Client: What surface of the target does this nanobody cover?

Consultant: The target is a Nudix hydrolase domain-containing protein from the Patescibacteria group. The binder covers a glutamate-rich patch of helix and loops, along with neighbouring strands that carry lysines and aromatic side chains. Every structure and outcome we discuss is a model's prediction, untested by experiment.

Client: Here are the sequences, numbered sequentially along each chain, without an antibody numbering scheme.

Target: MQNETSAGGVIVAEKNHELHVLLLKDKNGKWTFPKGLIEIGEKREVTATREISEEVGLKNLKLIAPLAPATYLYRWEGKLKKKTVHYYLFKGKGTELPTPQTEEGILQVRWIPFSEAEKIIGYPQTNKKLLRETMELLLTRHVIPPPRL

Starting binder: QVQLQESGGGLVMTGGSLRLSCAVSGRRLRKFIVAWFRQAPGKEREFVSGMYWGGSNIYSADSVKDRFTISRDKTKNTVYLQMNSLKPEDTAVYYCAAVSSRDDSDFWNPKNANYWGQGTQVTVSS

Predicted starting complex, target first:
């Protein structure tokens, strides 16, 4: 079975002294992360960076670490298929204004306060895990200061 | 702003062949699966065959996979559907569509198509 694989990014930045995450609203009205198909010969990290630039218009990105891949099972013509998305954590600049790739049906792109992200995130079984892994990794690696109490 | 225009439909005898073309224009075409759907009278629109514009993966419905071949010519910005061994049940309006690769785990669902062509009639007579 040929695996269909994509790569994408969770992008965090400090904005107004608060951690934010970049989310896009897809054509189903669900908030989620940028991602796209890995092209032949392209490394996963390169795909993630390229898809972020294409889908949400951000160019100021620093790769921090891989995140756990997301795996989706679906049926095609009665056969079980697997889709894998390899996510990477990036640090961006919160002052950079994102631009949605509307040709793909992306309705909005916004910096969302991280504290609010779990409440609005779509596809929660996968995306909440990504948000939680992101916070743990950022604190463990001291990429951001801990949240104020 | 992807635009799609089908051509090459017509009347053909059972067992015959026909080649459909879909001229594609627009920006960032590599982000899309270009797919053929068809709609027979009184039936819902159904997936026939599709391929990533930016890749080599091809998907075809089991009902046509041994008879229909999808291909693409990037220099002409055209996707083709070669239909061989045609049967009367292949009679339908054939539509070209563009589906964002973001929806590549459900590209066969016509509700996920971002853009549609106007369709071309294929009629297979006995």

Each variant mutates the binder and is compared with the incumbent, the best design so far. Take p.Tyr59Arg + p.Ser101Lys. In CDR2, Tyr59 hydrogen-bonds to target Glu4; in CDR3, Ser101 grazes target Leu37 and Glu104. Does the pair raise, lower or preserve binding?

Consultant: It lowers predicted binding. Arg59 forms a salt bridge with target Glu4, and Lys101 with Glu39, but binder Arg102 loses its packing against target Glu55 and Ile106. The new charge pairs may come at the expense of that fit.

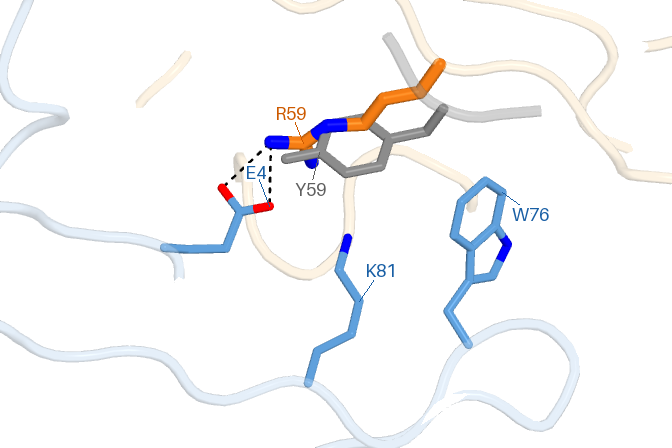
The p.Tyr59Arg site with target Glu4, Trp76 and Lys81; close-ups show old side chains gray, new ones orange and target residues blue. Each close-up shows one of several predicted models, with close polar atoms joined by dashes; the text goes by what most predictions agree on, which may be fewer bonds.

Client: How would p.Arg30Met + p.Arg102Asp change engagement? Arg30, in CDR1, pairs with target Glu39 and Glu54. Arg102 bridges to target Glu55, lies against Leu24 and Ile106, and hydrogen-bonds to the backbone of Phe33 and Lys35.

Consultant: Predicted engagement weakens sharply, and no reliable bound arrangement emerges. Removing two positive charges and adding a negative one plausibly clashes with this acidic surface, though the blame cannot be divided.

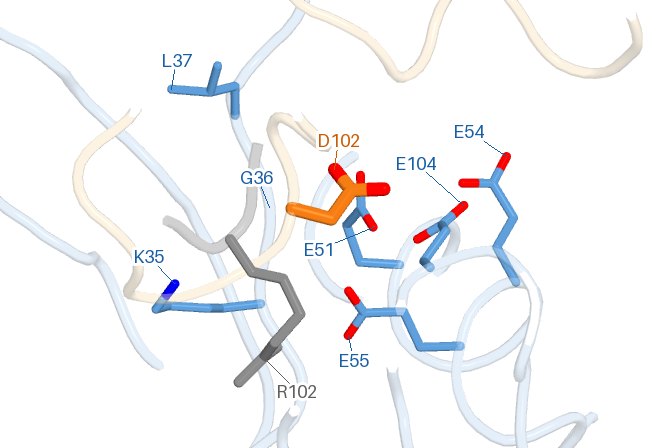
The p.Arg102Asp site with target Lys35, Glu51, Glu54 and Glu55.

Client: Imagine changing only p.Arg102Gln + p.Asn114Asp. Arg102 has those same partners, and Asn114, in CDR3, hydrogen-bonds to target Lys27. How would affinity compare?

Consultant: Predicted affinity is far lower, again without a trustworthy pose. Glutamine can hydrogen-bond but cannot form the salt bridge to target Glu55. Losing Arg102 is common to both collapses, which casts suspicion on it without isolating it.

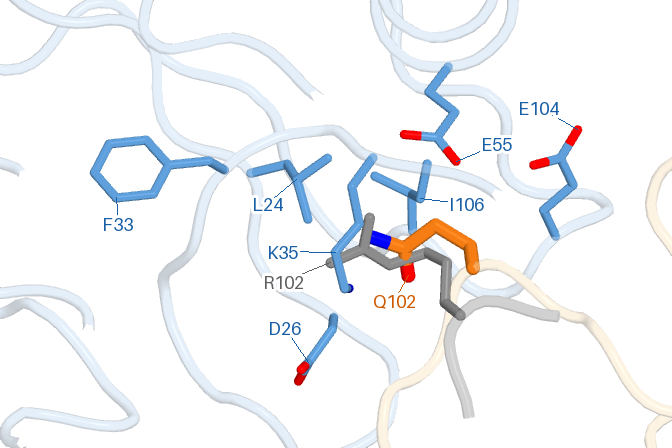
The p.Arg102Gln site with target Leu24, Phe33, Lys35 and Glu55.

Client: Is p.Ser101Gly worth pursuing? The serine only brushes target Leu37 and Glu104.

Consultant: Not for binding, which is predicted to stay about level. Glycine keeps just a faint contact with target Glu104, so the serine side chain apparently contributes little.

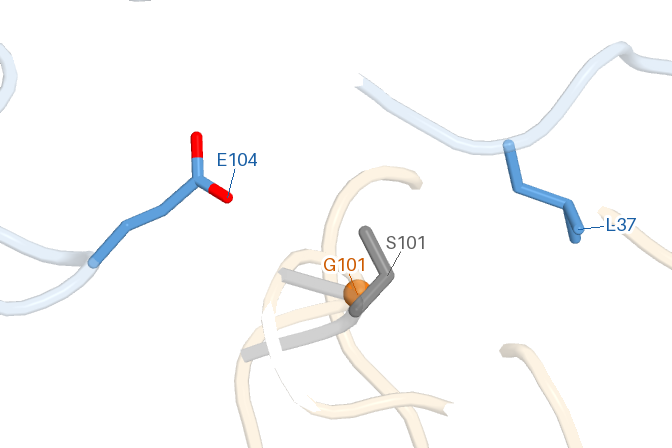
The p.Ser101Gly site with target Leu37 and Glu104.

Client: Does p.Ser101Glu + p.Ser105Ala undermine what the incumbent does well? Besides that lightly engaged Ser101, it changes CDR3's Ser105, which rests on target Tyr74.

Consultant: No, it keeps pace in the predictions. Glu101 packs against target Gly36 and Leu37 and hydrogen-bonds to the Leu37 backbone, but sits near Glu51, Glu55 and Glu104. Repulsion may cancel the added contact. Ala105 still meets target Tyr74.

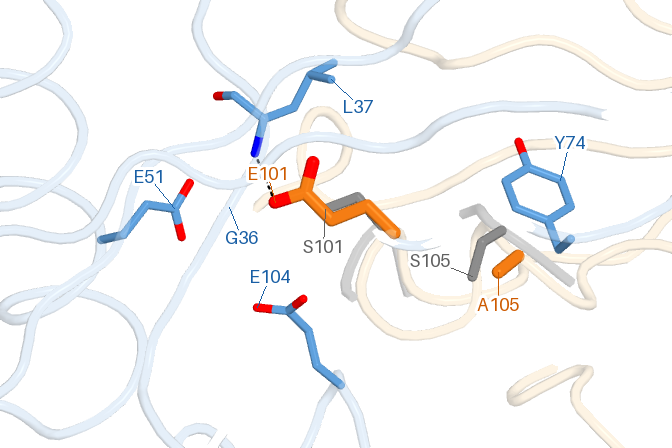
The p.Ser101Glu + p.Ser105Ala sites with target Gly36, Leu37, Glu51, Tyr74 and Glu104.

Client: What does p.Arg30Leu + p.Phe32Glu do to binding? In CDR1, Arg30 bridges to target Glu39 and Glu54, while Phe32 lies against target Glu103 and Glu104.

Consultant: It lowers predicted binding steeply, leaving no dependable pose to inspect. Leucine cannot make salt bridges, and the new glutamate would face two like charges. Either could be responsible.

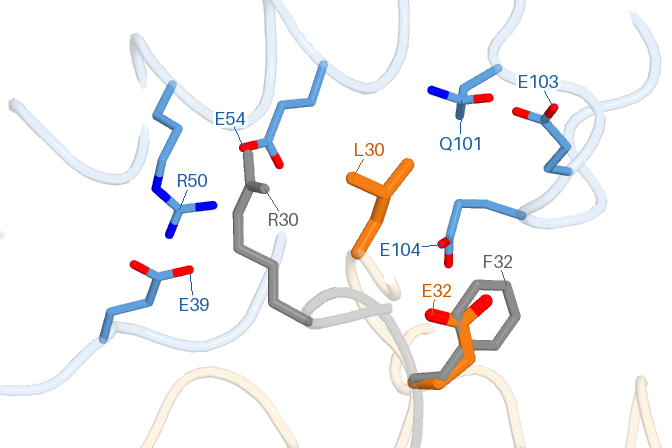
The p.Arg30Leu + p.Phe32Glu sites with target Glu39, Glu54, Glu103 and Glu104.

Client: How would p.Asp103Tyr change engagement? This CDR3 aspartate forms a salt bridge with target Lys27.

Consultant: It strengthens modelled engagement and becomes the incumbent. Tyr103 packs against target Asp26 and Lys27 and hydrogen-bonds to the Lys27 backbone. Binder Ala113 also gains a backbone hydrogen bond to Lys27, although Arg102 loses some contact. The broad ring seems to offer more than the charge pair did, perhaps also because it removes a negative charge near target Asp26.

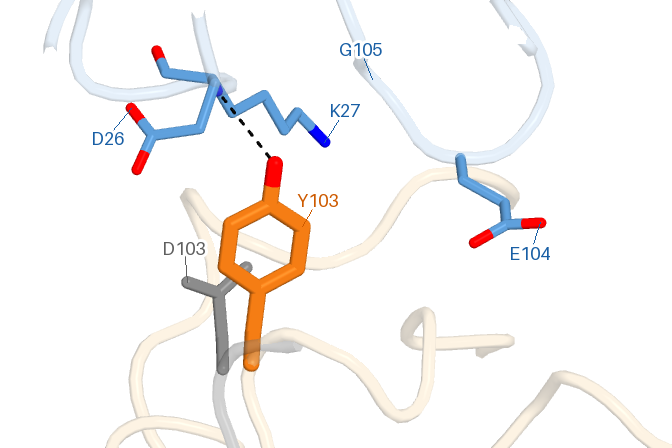
The p.Asp103Tyr site with target Asp26, Lys27, Glu104 and Gly105.

Client: Suppose we add only p.Lys31Arg + p.Ser101Thr. Lys31, in CDR1, now pairs with target Glu51 and Glu104, and Ser101 leans on target Leu37. How would affinity compare?

Consultant: Predicted affinity is higher, so both mutations carry forward. Arg31 bridges to target Glu51, Glu54 and Glu104, despite nearby Arg50, and binder Arg28 gains a bridge to Glu104. Thr101 hardly reaches Leu37. Arginine's broad charged tip plausibly suits clustered carboxylates, but neither mutation appears alone.

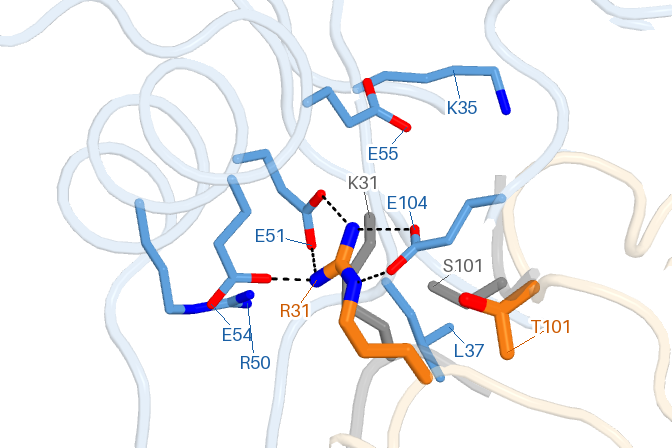
The p.Lys31Arg + p.Ser101Thr sites with target Leu37, Glu51, Glu54 and Glu104.

Client: Is p.Tyr103Val + p.Ser105Asn worth pursuing? Tyr103 covers target Asp26 and Lys27 and bonds to the backbone of Lys27 and Gly105; Ser105 touches target Tyr74.

Consultant: No, it is predicted to bind much worse. Val103 makes no lasting contact, while Asn105 still meets target Tyr74, and other contacts reshuffle. Valine probably lacks both the reach and the hydroxyl that serve tyrosine here, though asparagine may share the blame.

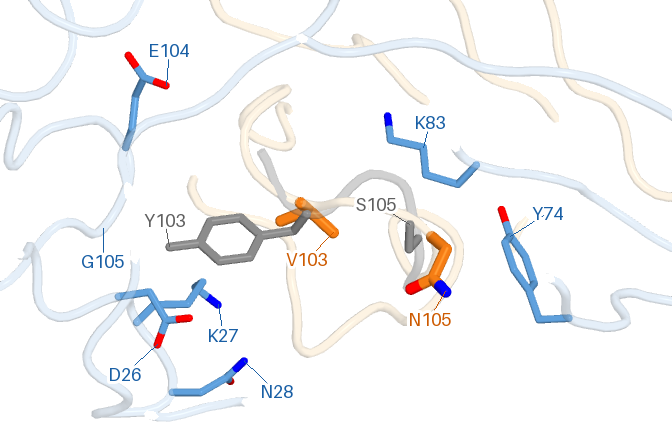
The p.Tyr103Val + p.Ser105Asn sites with target Asp26, Lys27, Tyr74 and Gly105.

Client: Does p.Tyr52Arg + p.Trp108Tyr undermine the incumbent? Tyr52, in CDR2, contacts target Glu4 and Leu37; Trp108, in CDR3, lies against target Tyr74 and Trp76.

Consultant: No, predicted binding holds about steady, and the incumbent stays. Arg52 keeps target Leu37 and bridges to Glu39. Tyr108 keeps target Trp76 and trades Tyr74 packing for a hydrogen bond to the Arg75 backbone. Both may be even exchanges, or one may mask the other.

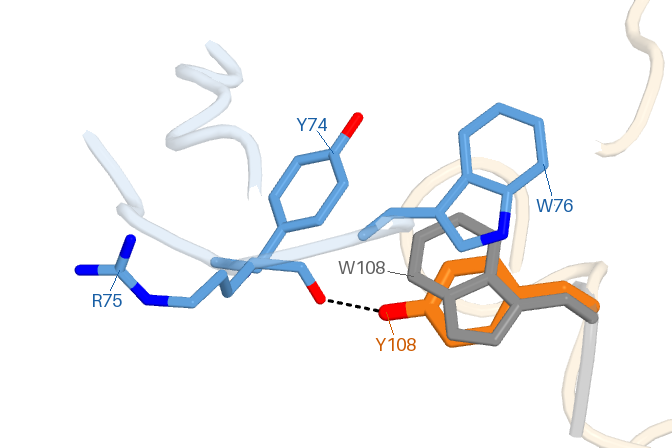
The p.Trp108Tyr site with target Tyr74, Arg75 and Trp76.

Client: Does p.Arg28Tyr + p.Thr101Val raise, lower or preserve binding? Arg28, in CDR1, bridges to target Glu54 and Glu104 and touches Gln101; Thr101 skims target Leu37.

Consultant: It lowers predicted binding greatly. Tyr28 retains only the packing on target Gln101, Val101 settles against Leu37, and binder Tyr103 loses its bond to target Gly105. The missing salt bridges are the likeliest cause, since position 101 tolerates several side chains.

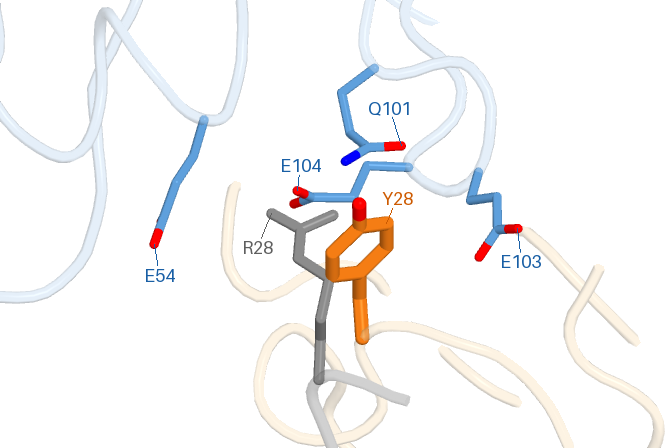
The p.Arg28Tyr site with target Glu54, Gln101, Glu103 and Glu104.

Client: How would p.Tyr52Arg + p.Asn114Leu change engagement? Tyr52 contacts target Glu4 and Leu37, and Asn114 now rests against target Glu104.

Consultant: Predicted engagement strengthens, and both mutations join the incumbent. Leu114 spreads across target Lys27, Glu104 and Gly105, Arg52 packs against Leu37, and binder Phe107 gains contact with target Trp76. Leucine may suit the nonpolar stems of those charged side chains. Still, Arg52 has a different companion mutation this time, so credit remains shared.

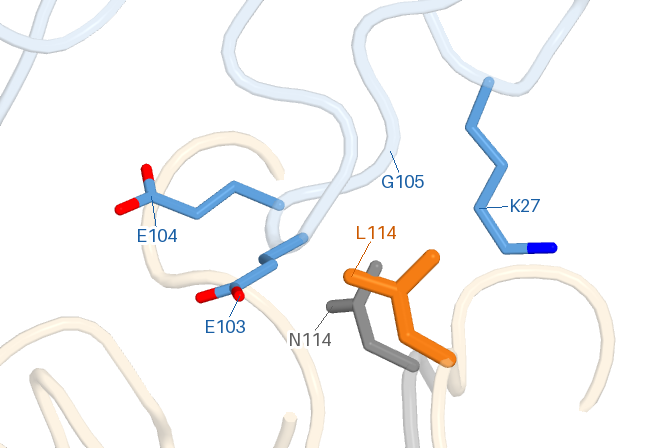
The p.Asn114Leu site with target Lys27, Glu103, Glu104 and Gly105.

Client: Picture the incumbent with just p.Arg102Tyr + p.Ala113Val. Arg102 bridges to target Glu55, packs against Leu24 and Lys35, and hydrogen-bonds to Phe33 and Lys35. Ala113, in CDR3, grazes target Lys27. How would affinity compare?

Consultant: Predicted affinity is lower. Tyr102 keeps those hydrogen bonds and packs against target Leu24, Lys35, Glu55 and Ile106, but has no salt bridge. Val113 remains peripheral. Bulk seems to replace part of arginine's role, but not its charge.

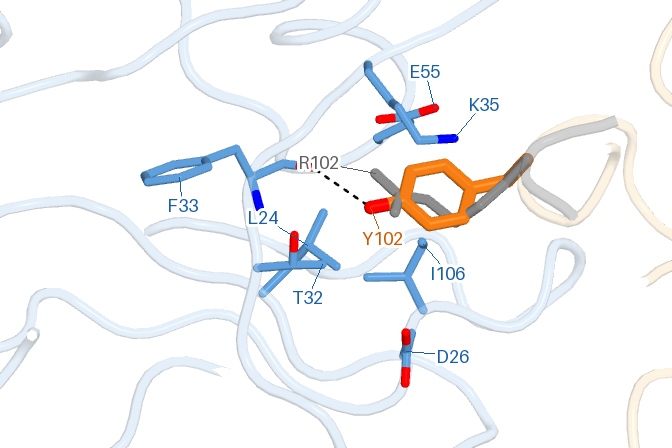
The p.Arg102Tyr site with target Leu24, Phe33, Lys35, Glu55 and Ile106.

Client: Is p.Asp104Phe + p.Lys111Glu worth pursuing? In CDR3, Asp104 pairs with target Lys83, and Lys111 hydrogen-bonds through its backbone to target Lys27.

Consultant: Not for binding, which the predictions leave roughly unchanged. Phe104 trades the salt bridge for packing against target Glu4 and Leu37, while binder Arg30 loses its bridge to target Glu39. Glu111 keeps the backbone bond, which needs no particular side chain. Gains and losses appear to balance.

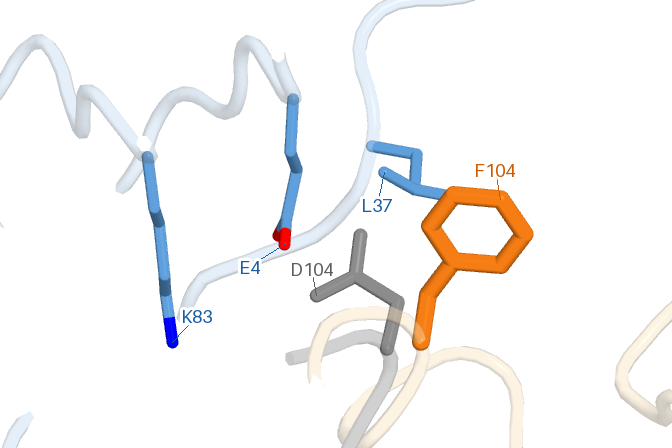
The p.Asp104Phe site with target Glu4, Leu37 and Lys83.

Client: Does p.Arg31Phe + p.Phe107Leu undermine the incumbent? Arg31 bridges to target Glu51, Glu54 and Glu104; Phe107, in CDR3, lies against target Trp76.

Consultant: Yes, severely, according to the predictions. Phe31 still packs against target Glu54 and Glu104 but forms no salt bridges. Leu107 retains target Trp76, while binder Trp108 loses target Tyr74. The lost charge probably matters most, though poorer aromatic packing may contribute.

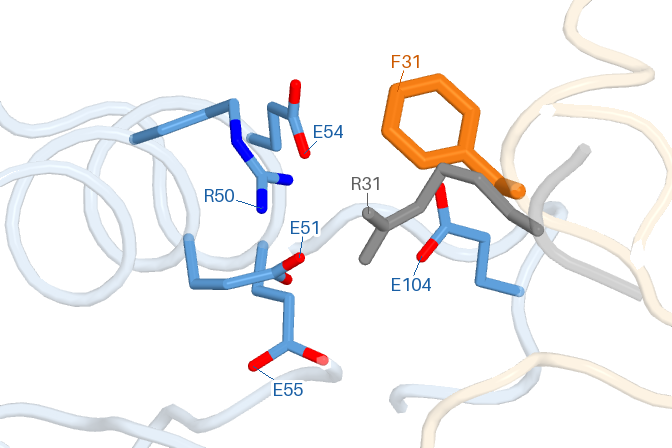
The p.Arg31Phe site with target Arg50, Glu51, Glu54 and Glu104.

Client: What does p.Ile58Thr do to binding? This CDR2 isoleucine has no consistent contact with the target.

Consultant: It preserves predicted binding, so the incumbent stands. Threonine makes no stable contact either. Binder Asn112 gains a hydrogen bond to target Asn28 and binder Phe107 loses target Trp76, with no evident net effect.

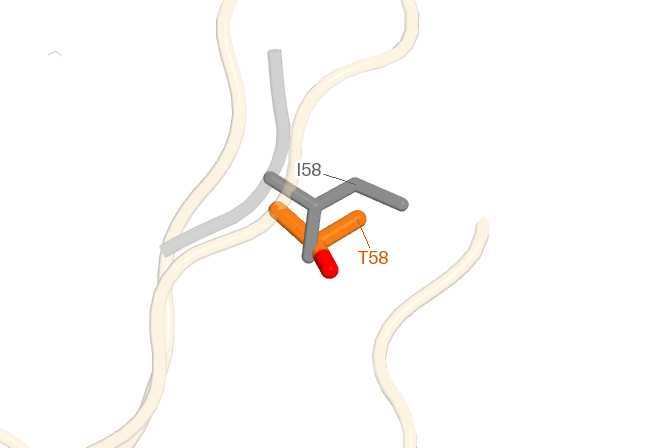
The p.Ile58Thr site, with no target residue close enough to be drawn.

Client: How would p.Arg31Pro change engagement? It replaces the arginine paired with target Glu51, Glu54 and Glu104.

Consultant: Modelled engagement weakens drastically. Pro31 merely packs against target Glu104. This single mutation isolates the position's importance. Proline may also distort the loop, but the similar loss in the phenylalanine variant points toward the missing charge.

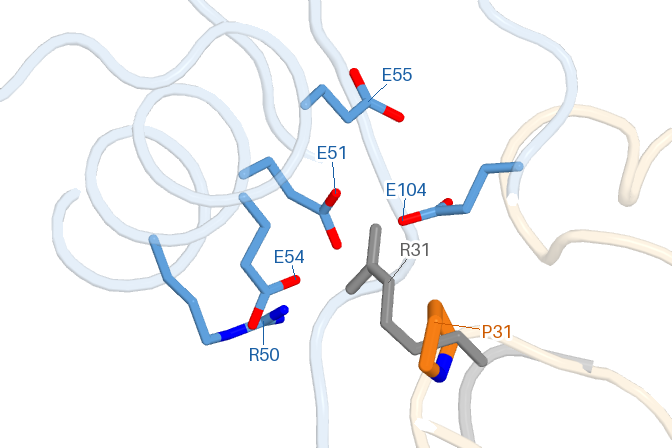
The p.Arg31Pro site with target Glu51, Glu54, Glu55 and Glu104.

Client: Which design is best overall?

Consultant: The one carrying p.Lys31Arg + p.Tyr52Arg + p.Ser101Thr + p.Asp103Tyr + p.Asn114Leu. It is predicted to bind far better than the start, with a confidently modelled interface.

Final binder: QVQLQESGGGLVMTGGSLRLSCAVSGRRLRRFIVAWFRQAPGKEREFVSGMRWGGSNIYSADSVKDRFTISRDKTKNTVYLQMNSLKPEDTAVYYCAAVSTRYDSDFWNPKNALYWGQGTQVTVSS

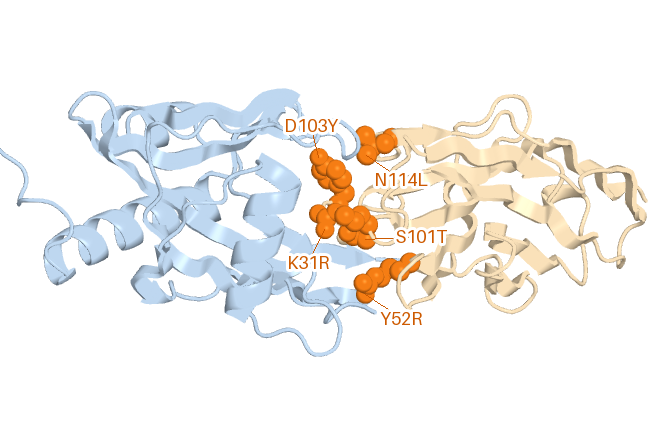
The whole final complex, target pale blue and binder pale orange, with side chains that differ from the start as orange spheres.

Client: So what does this target want from a binder?

Consultant: The predictions favor long, positively charged side chains facing its glutamates. Binder Arg28, Arg30 and Arg31 together engage target Glu39, Glu51, Glu54 and Glu104, while Arg102 combines a bridge to Glu55 with packing and backbone hydrogen bonds. The evidence is most direct at position 31, since the others change only in pairs.

Around target Lys27, they favor packing: tyrosine at binder position 103 and, less certainly, leucine at 114. Binder Phe47, Phe107 and Trp108 cover target Trp76, with Trp108 also reaching Tyr74. Positions 58, 101, 104 and 111 look more permissive.

The predictions argue against neutral or acidic replacements for those four arginines, an acid at binder position 32, and a short side chain at 103. Nor do they reward positive charge everywhere: an added salt bridge seems of little use if it disturbs the existing fit.